Mutating a nanobody against HesB

The target is the Fe-S cluster assembly protein HesB from Microbispora, possibly a single domain of it: MLTLTDRAVQAIRDLMVGEYLPKRAGLRISALPGEAAGLEFSLVSAPSPGDEVLDRSDVRVFLEPEAAGLLRDRTLDVHTGPGGRPTFQFTPES

The starting binder is a nanobody, numbered sequentially along its chain: QVQLVESGGGLVQAGGSLRLSCAASGRTDSIKVMGWFRQAPGKEREFVAAIRWTDGSTYYADSVKGRFTISRDNAKNTVYLQMNSLKPEDTAVYYCAASDYMISLVPREEFYQYWGQGTQVTVSS

Folding the sequences together gives this model.
């Protein structure tokens, strides 16, 4: 199961505030078709059927089933980017 | 890890043109998106343009549409930003950025893991 750090949860919360999305919205992570271990991030208004849902307070992450398998031993974290800005990253790296 | 090096910045008069380059090196086979952000003094960093590596689709901030063109060199892991009809408002430090992940919210800097040091573009009146 994908683990979310407190920093990742906070970064997702901040991201969602700027987007005027419904309360069921979340960050969706999906597998890229035809790309081994490739992943896509999107913001969606609701989970798709079959998505794994990770609930952390007011933050939701939705995992497409194939992505859930790729991420089962990973952590979604945030690292400090240029200018002190948060940047999403999975750990450990592939 | 990925390293990004920008080049091509400089001083140009309004109405002129400039071409920025960004070369990626290191473990570049995972890169899915490359693009450009800019920051003027005293302002927040803003999205300029990006190109998705997988399908070549491009994205532009409204403020640069029709004037700037992003392109890539398949053989060199390099992106270019052709900037035409430059205005004093385009004056900024331009940063190259790259992501290991495909991104539907291309303008959001939180999804870019790799950044260059920036190159100064100054557009005089």
């Amino acid at each position: 199961m994908l683990t979310l750090t407190d920093r990742a949860v906070q970064a997702i919360r901040d991201l969602m505030v700027g987007e005027y999305l419904p309360k069921r919205a979340g960050l969706r992570i999906s597998a890229l078709p035809g790309e081994a271990a490739g992943l896509e991030f999107s913001l969606v208004s609701a989970p798709s059927p079959g998505d794994e849902v990770l609930d952390r307070s007011d933050v939701r992450v939705f995992l497409e089933p194939e992505a859930a398998g790729l991420l089962r031993d990973r952590t979604l974290d945030v690292h400090t980017g240029p200018g002190g800005r948060p940047t999403f990253q999975f750990t450990p790296e592939s | 890890q990925v390293q990004l090096v920008e080049s091509g910045g400089g001083l140009v008069q309004a109405g002129g043109s400039l071409r920025l380059s960004c070369a990626a090196s290191g473990r570049t086979d995972s890169i899915k998106v490359m693009g450009w952000f800019r920051q003027a003094p005293g302002k927040e960093r803003e999205f300029v343009a990006a190109i998705r590596w997988t399908d070549g689709s491009t994205y532009y901030a409204d403020s640069v549409k029709g004037r700037f063109t992003i392109s890539r060199d398949n053989a060199k892991n390099t992106v270019y930003l052709q900037m035409n009809s430059l205005k004093p408002e385009d004056t900024a430090v331009y940063y190259c950025a790259a992501s290991d992940y495909m991104i539907s919210l291309v303008p959001r800097e939180e999804f870019y893991q790799y950044w260059g040091q920036g190159t100064q573009v100054t557009v005089s009146s």

Every structure and outcome here is a computed prediction, not a laboratory measurement.

Q: In the binder's CDR3 loop, M102 lies against target L32 and E40, its backbone hydrogen-bonded to target L39 and F41. Is the M102G variant predicted to hold on more tightly?

A: Seemingly yes, and it becomes the parent. Glycine keeps the backbone bonds, and binder Y101 now reaches target Q89. Shedding the side chain may let the loop settle against the target's strand.

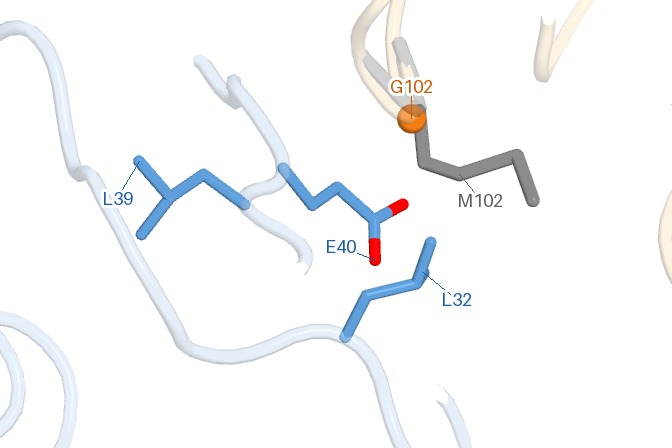
M102G near target L32, L39 and E40, with the old side chain gray, the new one orange and target residues blue. Only one of the repeated predictions is pictured each time, with dashes for its possible hydrogen bonds; the description keeps to bonds found in a majority of the models.

Q: Within CDR3, G102 pairs with the target's backbone, R108 touches target L15 and forms a salt bridge with E19, and Y112 grazes target T87. Is G102M+R108G+Y112F expected to increase affinity?

A: No; little change is expected, and the parent stays. Methionine regains its old contacts, the E19 bridge goes, and F112 makes a backbone hydrogen bond to target T87. Gains and losses may cancel.

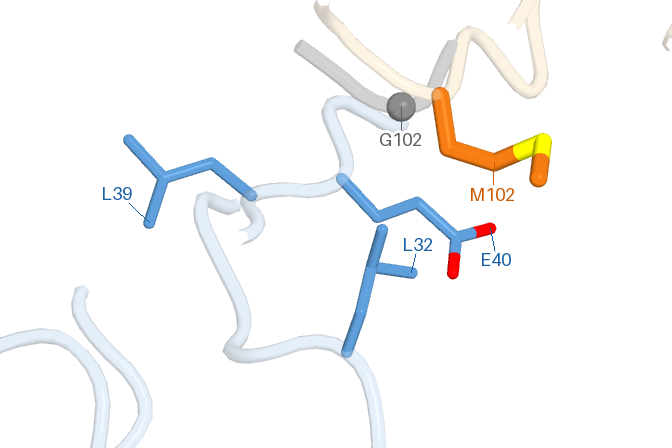
G102M beside target L32, L39 and E40.

Q: R108 contacts target L15 and E19, while Q113 in CDR3 touches target T87 and hydrogen-bonds to the F88 backbone. If the binder carried R108F+Q113S, would predicted binding get stronger?

A: No, it would weaken greatly. F108 meets target L15 and L43 but cannot pair with a charge, and S113 hardly reaches T87. Binder Y101 also loses contacts. The lost polar links probably matter, though neither mutation is isolated.

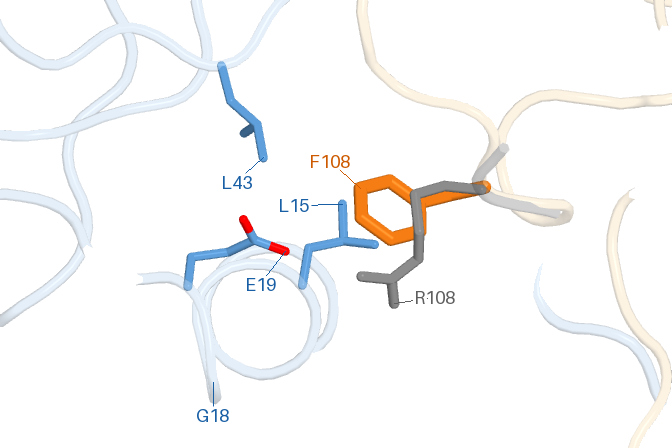
R108F among target L15, G18, E19 and L43.

Q: T54 in CDR2 rests on target E35, and G102 binds through its backbone alone. Does the T54S+G102M variant grip more tightly in the model?

A: Seemingly not; its grip loosens. Serine leaves E35, methionine returns to target L32 and E40, and binder R52 loses its salt bridge with E40. This fits a preference for glycine at 102, although T54S may contribute.

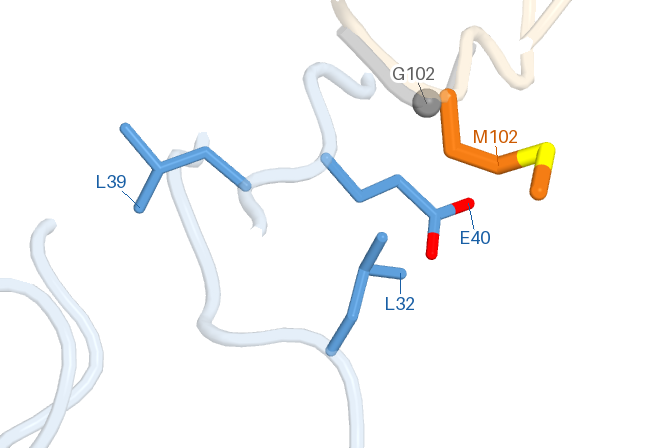
G102M with target L32, L39 and E40.

Q: G102 and its CDR3 neighbor S104 both bond to the backbone of target F41, S104 also touches S42, and Q113 bonds to target F88. Is G102H+S104L+Q113R expected to raise affinity?

A: No; a large decrease is expected, with no reliable bound structure. Larger side chains may crowd the backbone pairing, but there are no contacts to confirm it.

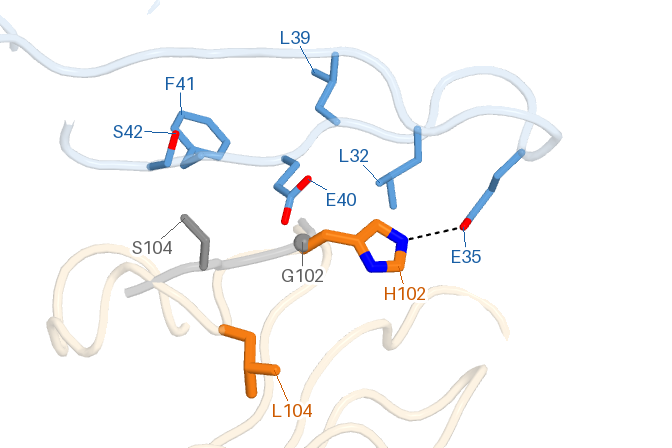
G102H and S104L near target L39, E40, F41 and S42.

Q: Y101 in CDR3 lies among target L39, F41, Q89 and F90, hydrogen-bonding to the F90 backbone. Would Y101F strengthen predicted binding?

A: No, it would weaken instead. The ring sits against target F41, F88 and F90, but the hydrogen bond and the L39 and Q89 contacts disappear. In this parent, the hydroxyl seems to help position the ring.

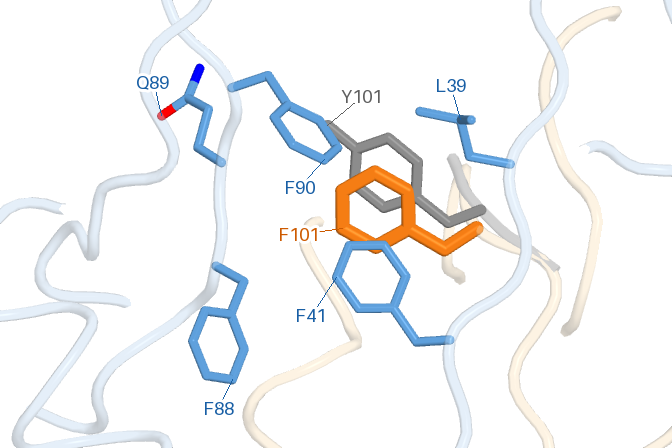
Y101F among target L39, F41, F88, Q89 and F90.

Q: T54 touches target E35, while E110 in CDR3 lies on target P86 and F88, pairing backbones with F88. Is the T54S+E110I variant predicted to hold on more tightly?

A: Seemingly not; its grip stays similar. Serine again leaves E35. Isoleucine keeps the backbone pairing and meets target L15, T87 and F88, suggesting that this greasy patch needs no negative charge.

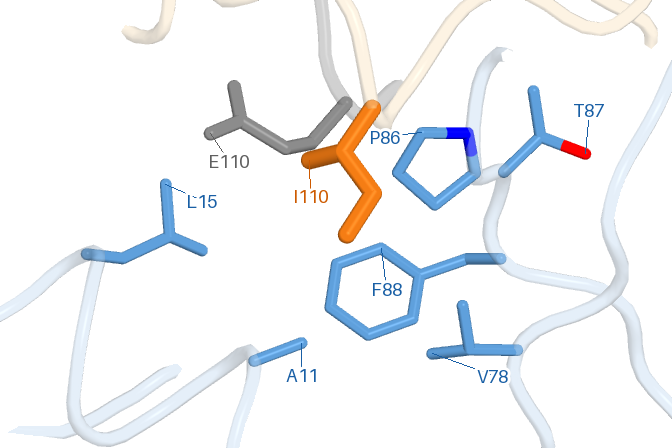
E110I near target L15, P86, T87 and F88.

Q: S104 pairs with target F41, and Y112 brushes target T87. F111 in CDR3 nestles among target L15, L27, F41 and F88. Is S104T+F111Y+Y112K expected to increase affinity?

A: No; a steep drop is expected, and no convincing complex forms. A hydroxyl in the nonpolar pocket around F111 is a plausible cause, but the mutations cannot be separated here.

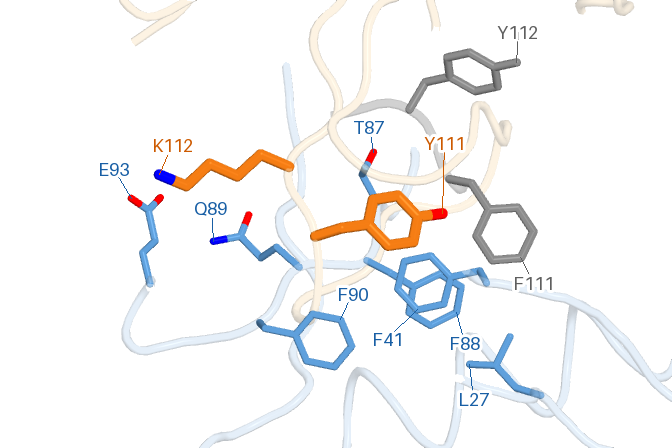
F111Y and Y112K, overlaid on the parent's pose, near target L27, F41, T87 and F88.

Q: R108 leans on target L15 and pairs with E19. With R108G alone, would modelled binding get stronger?

A: No, it would weaken. Glycine makes no lasting contact, so arginine's long chain and charge probably both help. Since G102M+R108G+Y112F broke even, Y112F may have been compensating there.

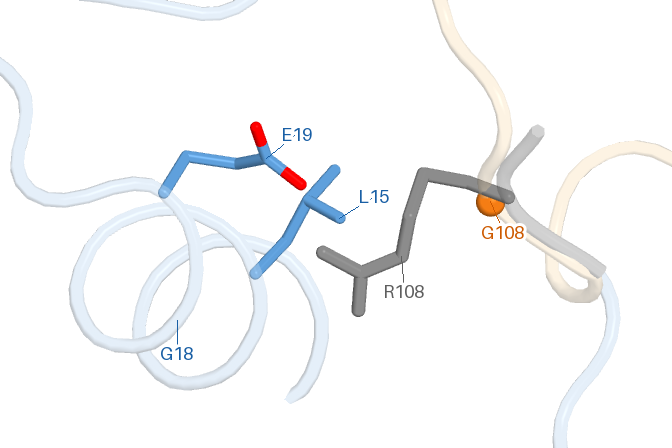
R108G beside target L15, G18 and E19.

Q: I103 in CDR3 only skims target E40 and F41. Does the I103P variant hold on more tightly in the prediction?

A: Seemingly not; its grip loosens sharply. Proline touches target L32, while binder R52 loses target E40 and binder Y101 loses target L39 and Q89. Proline's constrained backbone probably distorts the stretch between the strand-pairing residues 102 and 104.

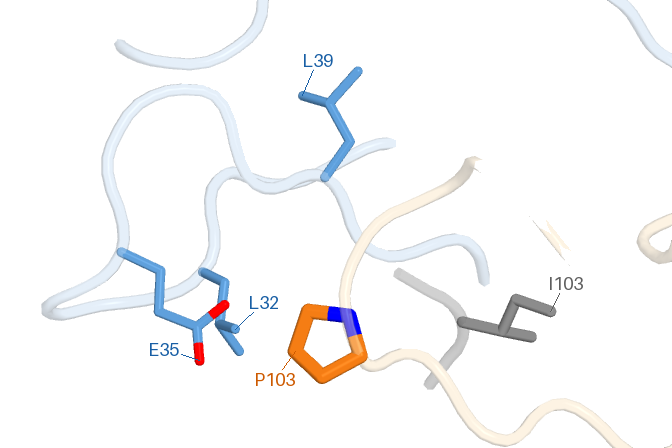
I103P near target L32, E35 and L39, with the parent overlaid on the new pose.

Q: Y101 bonds to target F90, E110 lies on target P86 and F88, and Y112 grazes target T87. Is Y101F+E110V+Y112F expected to increase affinity?

A: Yes, an increase is expected, and this candidate becomes the parent. F101 meets target F41, F88 and F90, V110 covers T87 and F88, and F112 makes a backbone bond to T87. Binder E109 gives up its salt bridge with target R85. Y101F alone fared worse, so the gain likely comes from the other mutations or the combination. Valine's branched, nonpolar side chain suits strand pairing.

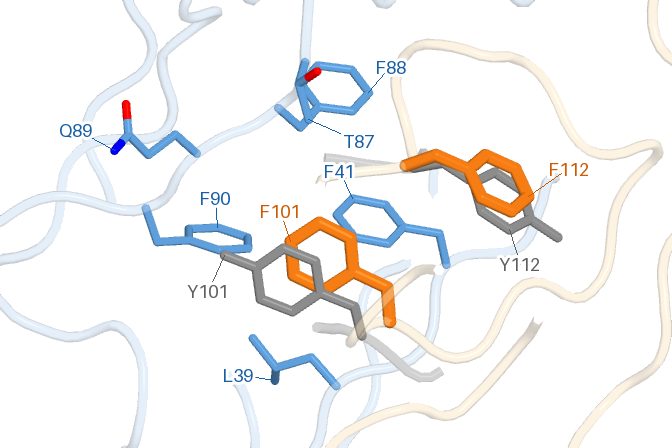
Y101F and Y112F near target F41, T87, F88 and F90.

Q: S104 now hydrogen-bonds to target E40, besides pairing with F41 and touching S42. Would S104T make predicted binding stronger?

A: No, it would stay about the same, so serine remains. Threonine keeps the pairing and hydrogen-bonds to S42, while binder R52 loses its bridge to E40. Either small hydroxyl side chain appears to fit.

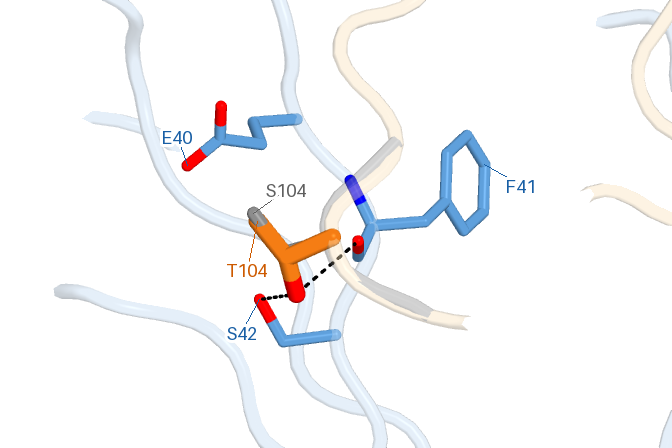
S104T beside target E40, F41 and S42.

Q: F101 and F111 both press on target F41 and F88, with F101 also on F90 and F111 on L15. Is the F101Y+F111K variant predicted to grip more tightly?

A: Seemingly not; its grip loosens drastically, leaving no dependable pose. Earlier parents tolerated tyrosine at 101, so the likelier cause is lysine's charge in a nonpolar pocket.

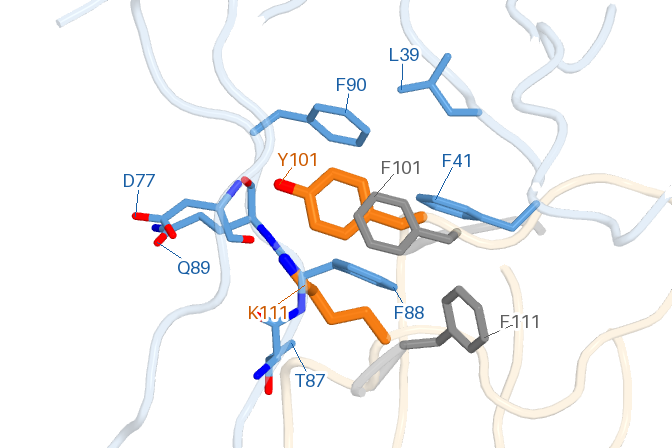
F101Y and F111K, placed on the parent's pose, near target F41, F88 and F90.

Q: F112 makes a backbone bond to target T87, and Q113 rests against the same residue. Is F112T+Q113H expected to raise affinity?

A: No; a large decrease is expected, with no trustworthy placement. These modest contacts do not explain so large a loss. The residues may help shape the loop.

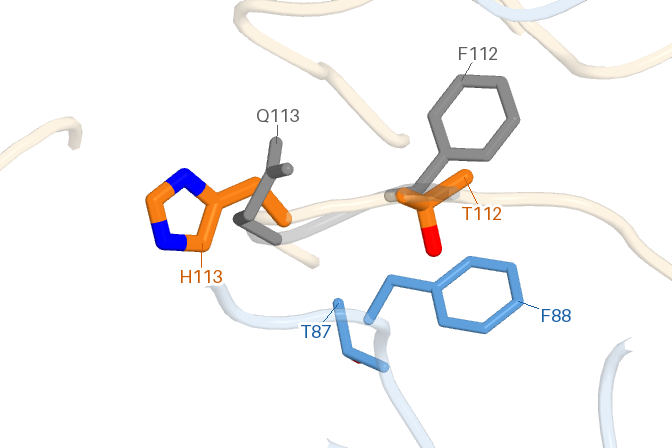
F112T and Q113H, superimposed on the parent's pose, beside target T87 and F88.

Q: F101 sits in the target's aromatic cluster, L105 in CDR3 covers target F41, S42 and L43, and R108 engages target L15 and E19. Would F101N+L105P+R108P strengthen modelled binding?

A: No, it would weaken greatly, and the binder finds no clear position. Removing a ring and adding prolines could spoil both packing and loop shape.

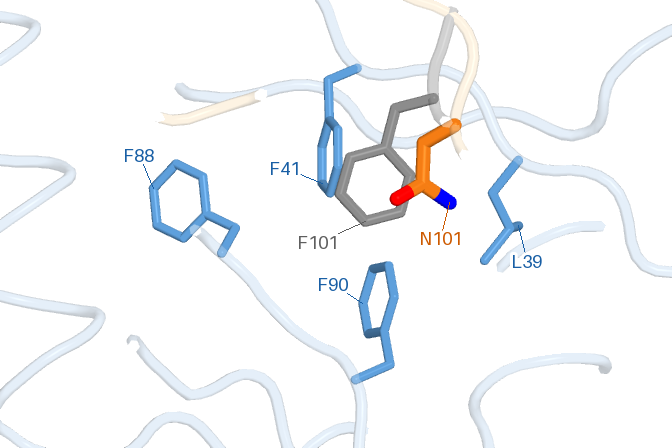
F101N among target L39, F41, F88 and F90.

Q: F111 fits against target L15, F41 and F88. Does the F111Y variant hold on more tightly in the model?

A: Seemingly not; its grip loosens markedly. Tyrosine keeps the same neighbors, but binder S104 loses target E40 and S42, and binder L105 loses target F41. The only addition is a hydroxyl, which this pocket apparently cannot accommodate without shifting the loop.

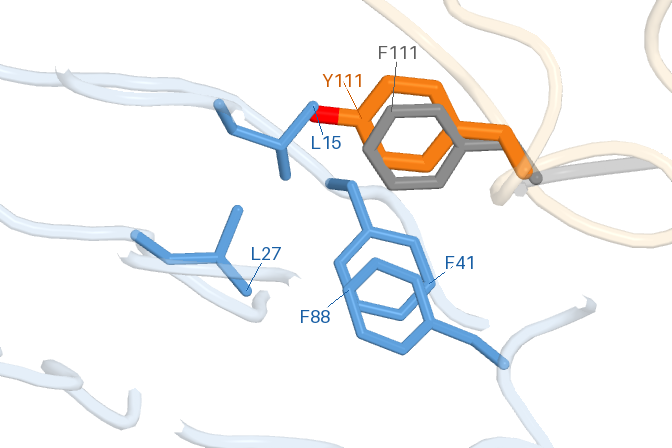
F111Y among target L15, L27, F41 and F88.

Q: Neither W53 in CDR2 nor V106 in CDR3 touches the target consistently. Is W53T+V106Y expected to increase affinity?

A: Yes, an increase is expected, and this becomes the parent. Neither new residue makes steady contact, so the contacts do not explain the gain. An effect on loop shape is possible.

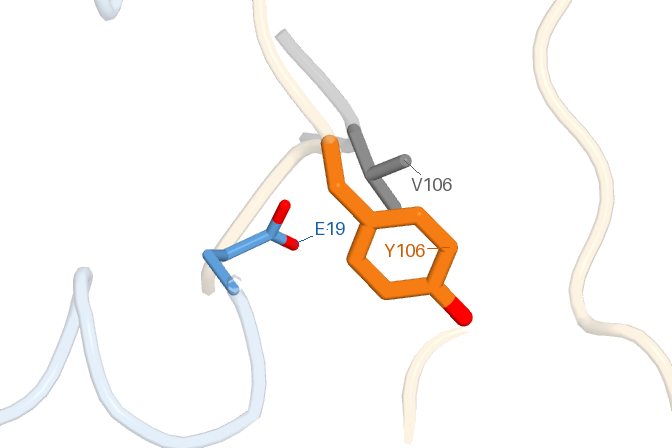
V106Y with target E19.

Q: F101 touches target F41 and F90, G102 pairs with target L39 and F41, and S104 bonds to target E40 and F41. Would F101M+G102R+S104H strengthen predicted binding?

A: No, it would weaken considerably. M101 keeps only F41, R102 lies on target L32 and E40, and H104 retains serine's contacts. Binder R52 loses its bridge to E40. Poorer aromatic packing and added bulk along the strand may both contribute.

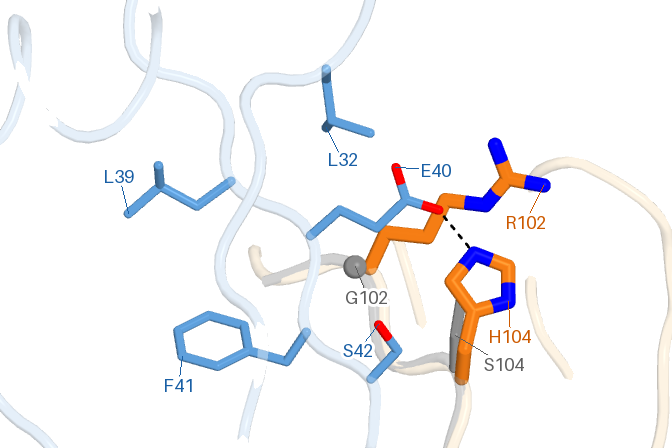
G102R and S104H near target L32, L39, E40, F41 and S42.

Q: G102 and V110 pair with separate target strands, and F111 occupies the pocket formed by target L15, F41 and F88. Is the G102S+V110L+F111S variant predicted to hold on more tightly?

A: Seemingly not; its grip loosens severely, with no credible complex. Serine would leave the pocket largely empty, a likely cause, though the other mutations may share in it.

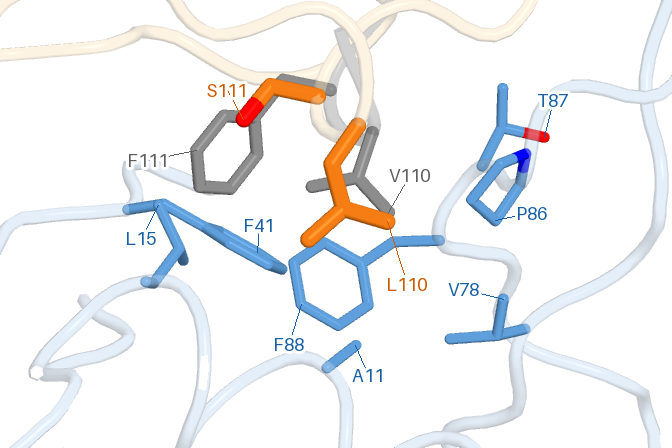
V110L and F111S near target L15, F41, T87 and F88.

The best design overall carries W53T+Y101F+M102G+V106Y+E110V+Y112F. It has a confidently modelled interface and is predicted to bind far better than the start: QVQLVESGGGLVQAGGSLRLSCAASGRTDSIKVMGWFRQAPGKEREFVAAIRTTDGSTYYADSVKGRFTISRDNAKNTVYLQMNSLKPEDTAVYYCAASDFGISLYPREVFFQYWGQGTQVTVSS

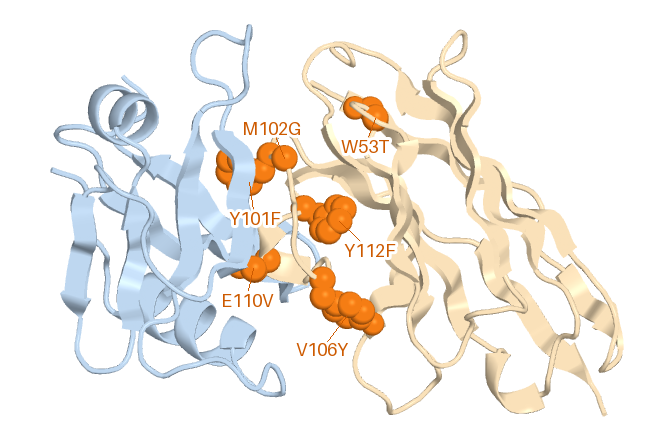
The final complex, with the target pale blue, the binder pale orange and side chains that differ from the start as orange spheres.

The predictions favor a CDR3 that pairs backbones with target L39 and F41 on one side and T87 and F88 on the other. Along the first strand, they favor glycine at binder position 102 and serine or threonine at 104. Along the second, valine at 110 and phenylalanine at 112 do well in combination with F101.

Between these strands, the target's nonpolar surface calls for phenylalanine at binder position 111, an aromatic ring at 101 and a nonpolar residue such as leucine at 105. Around the edge, the models favor keeping binder R108 by target L15 and Q113 by target T87, with binder K32 and R52 pairing with target E35 and E40. Binder T53 and Y106 are worth keeping together, though their benefit is unexplained.

The predictions argue against a hydroxyl or charge at 111, proline at 103, bulk at 102, and stripping the side chain from 108.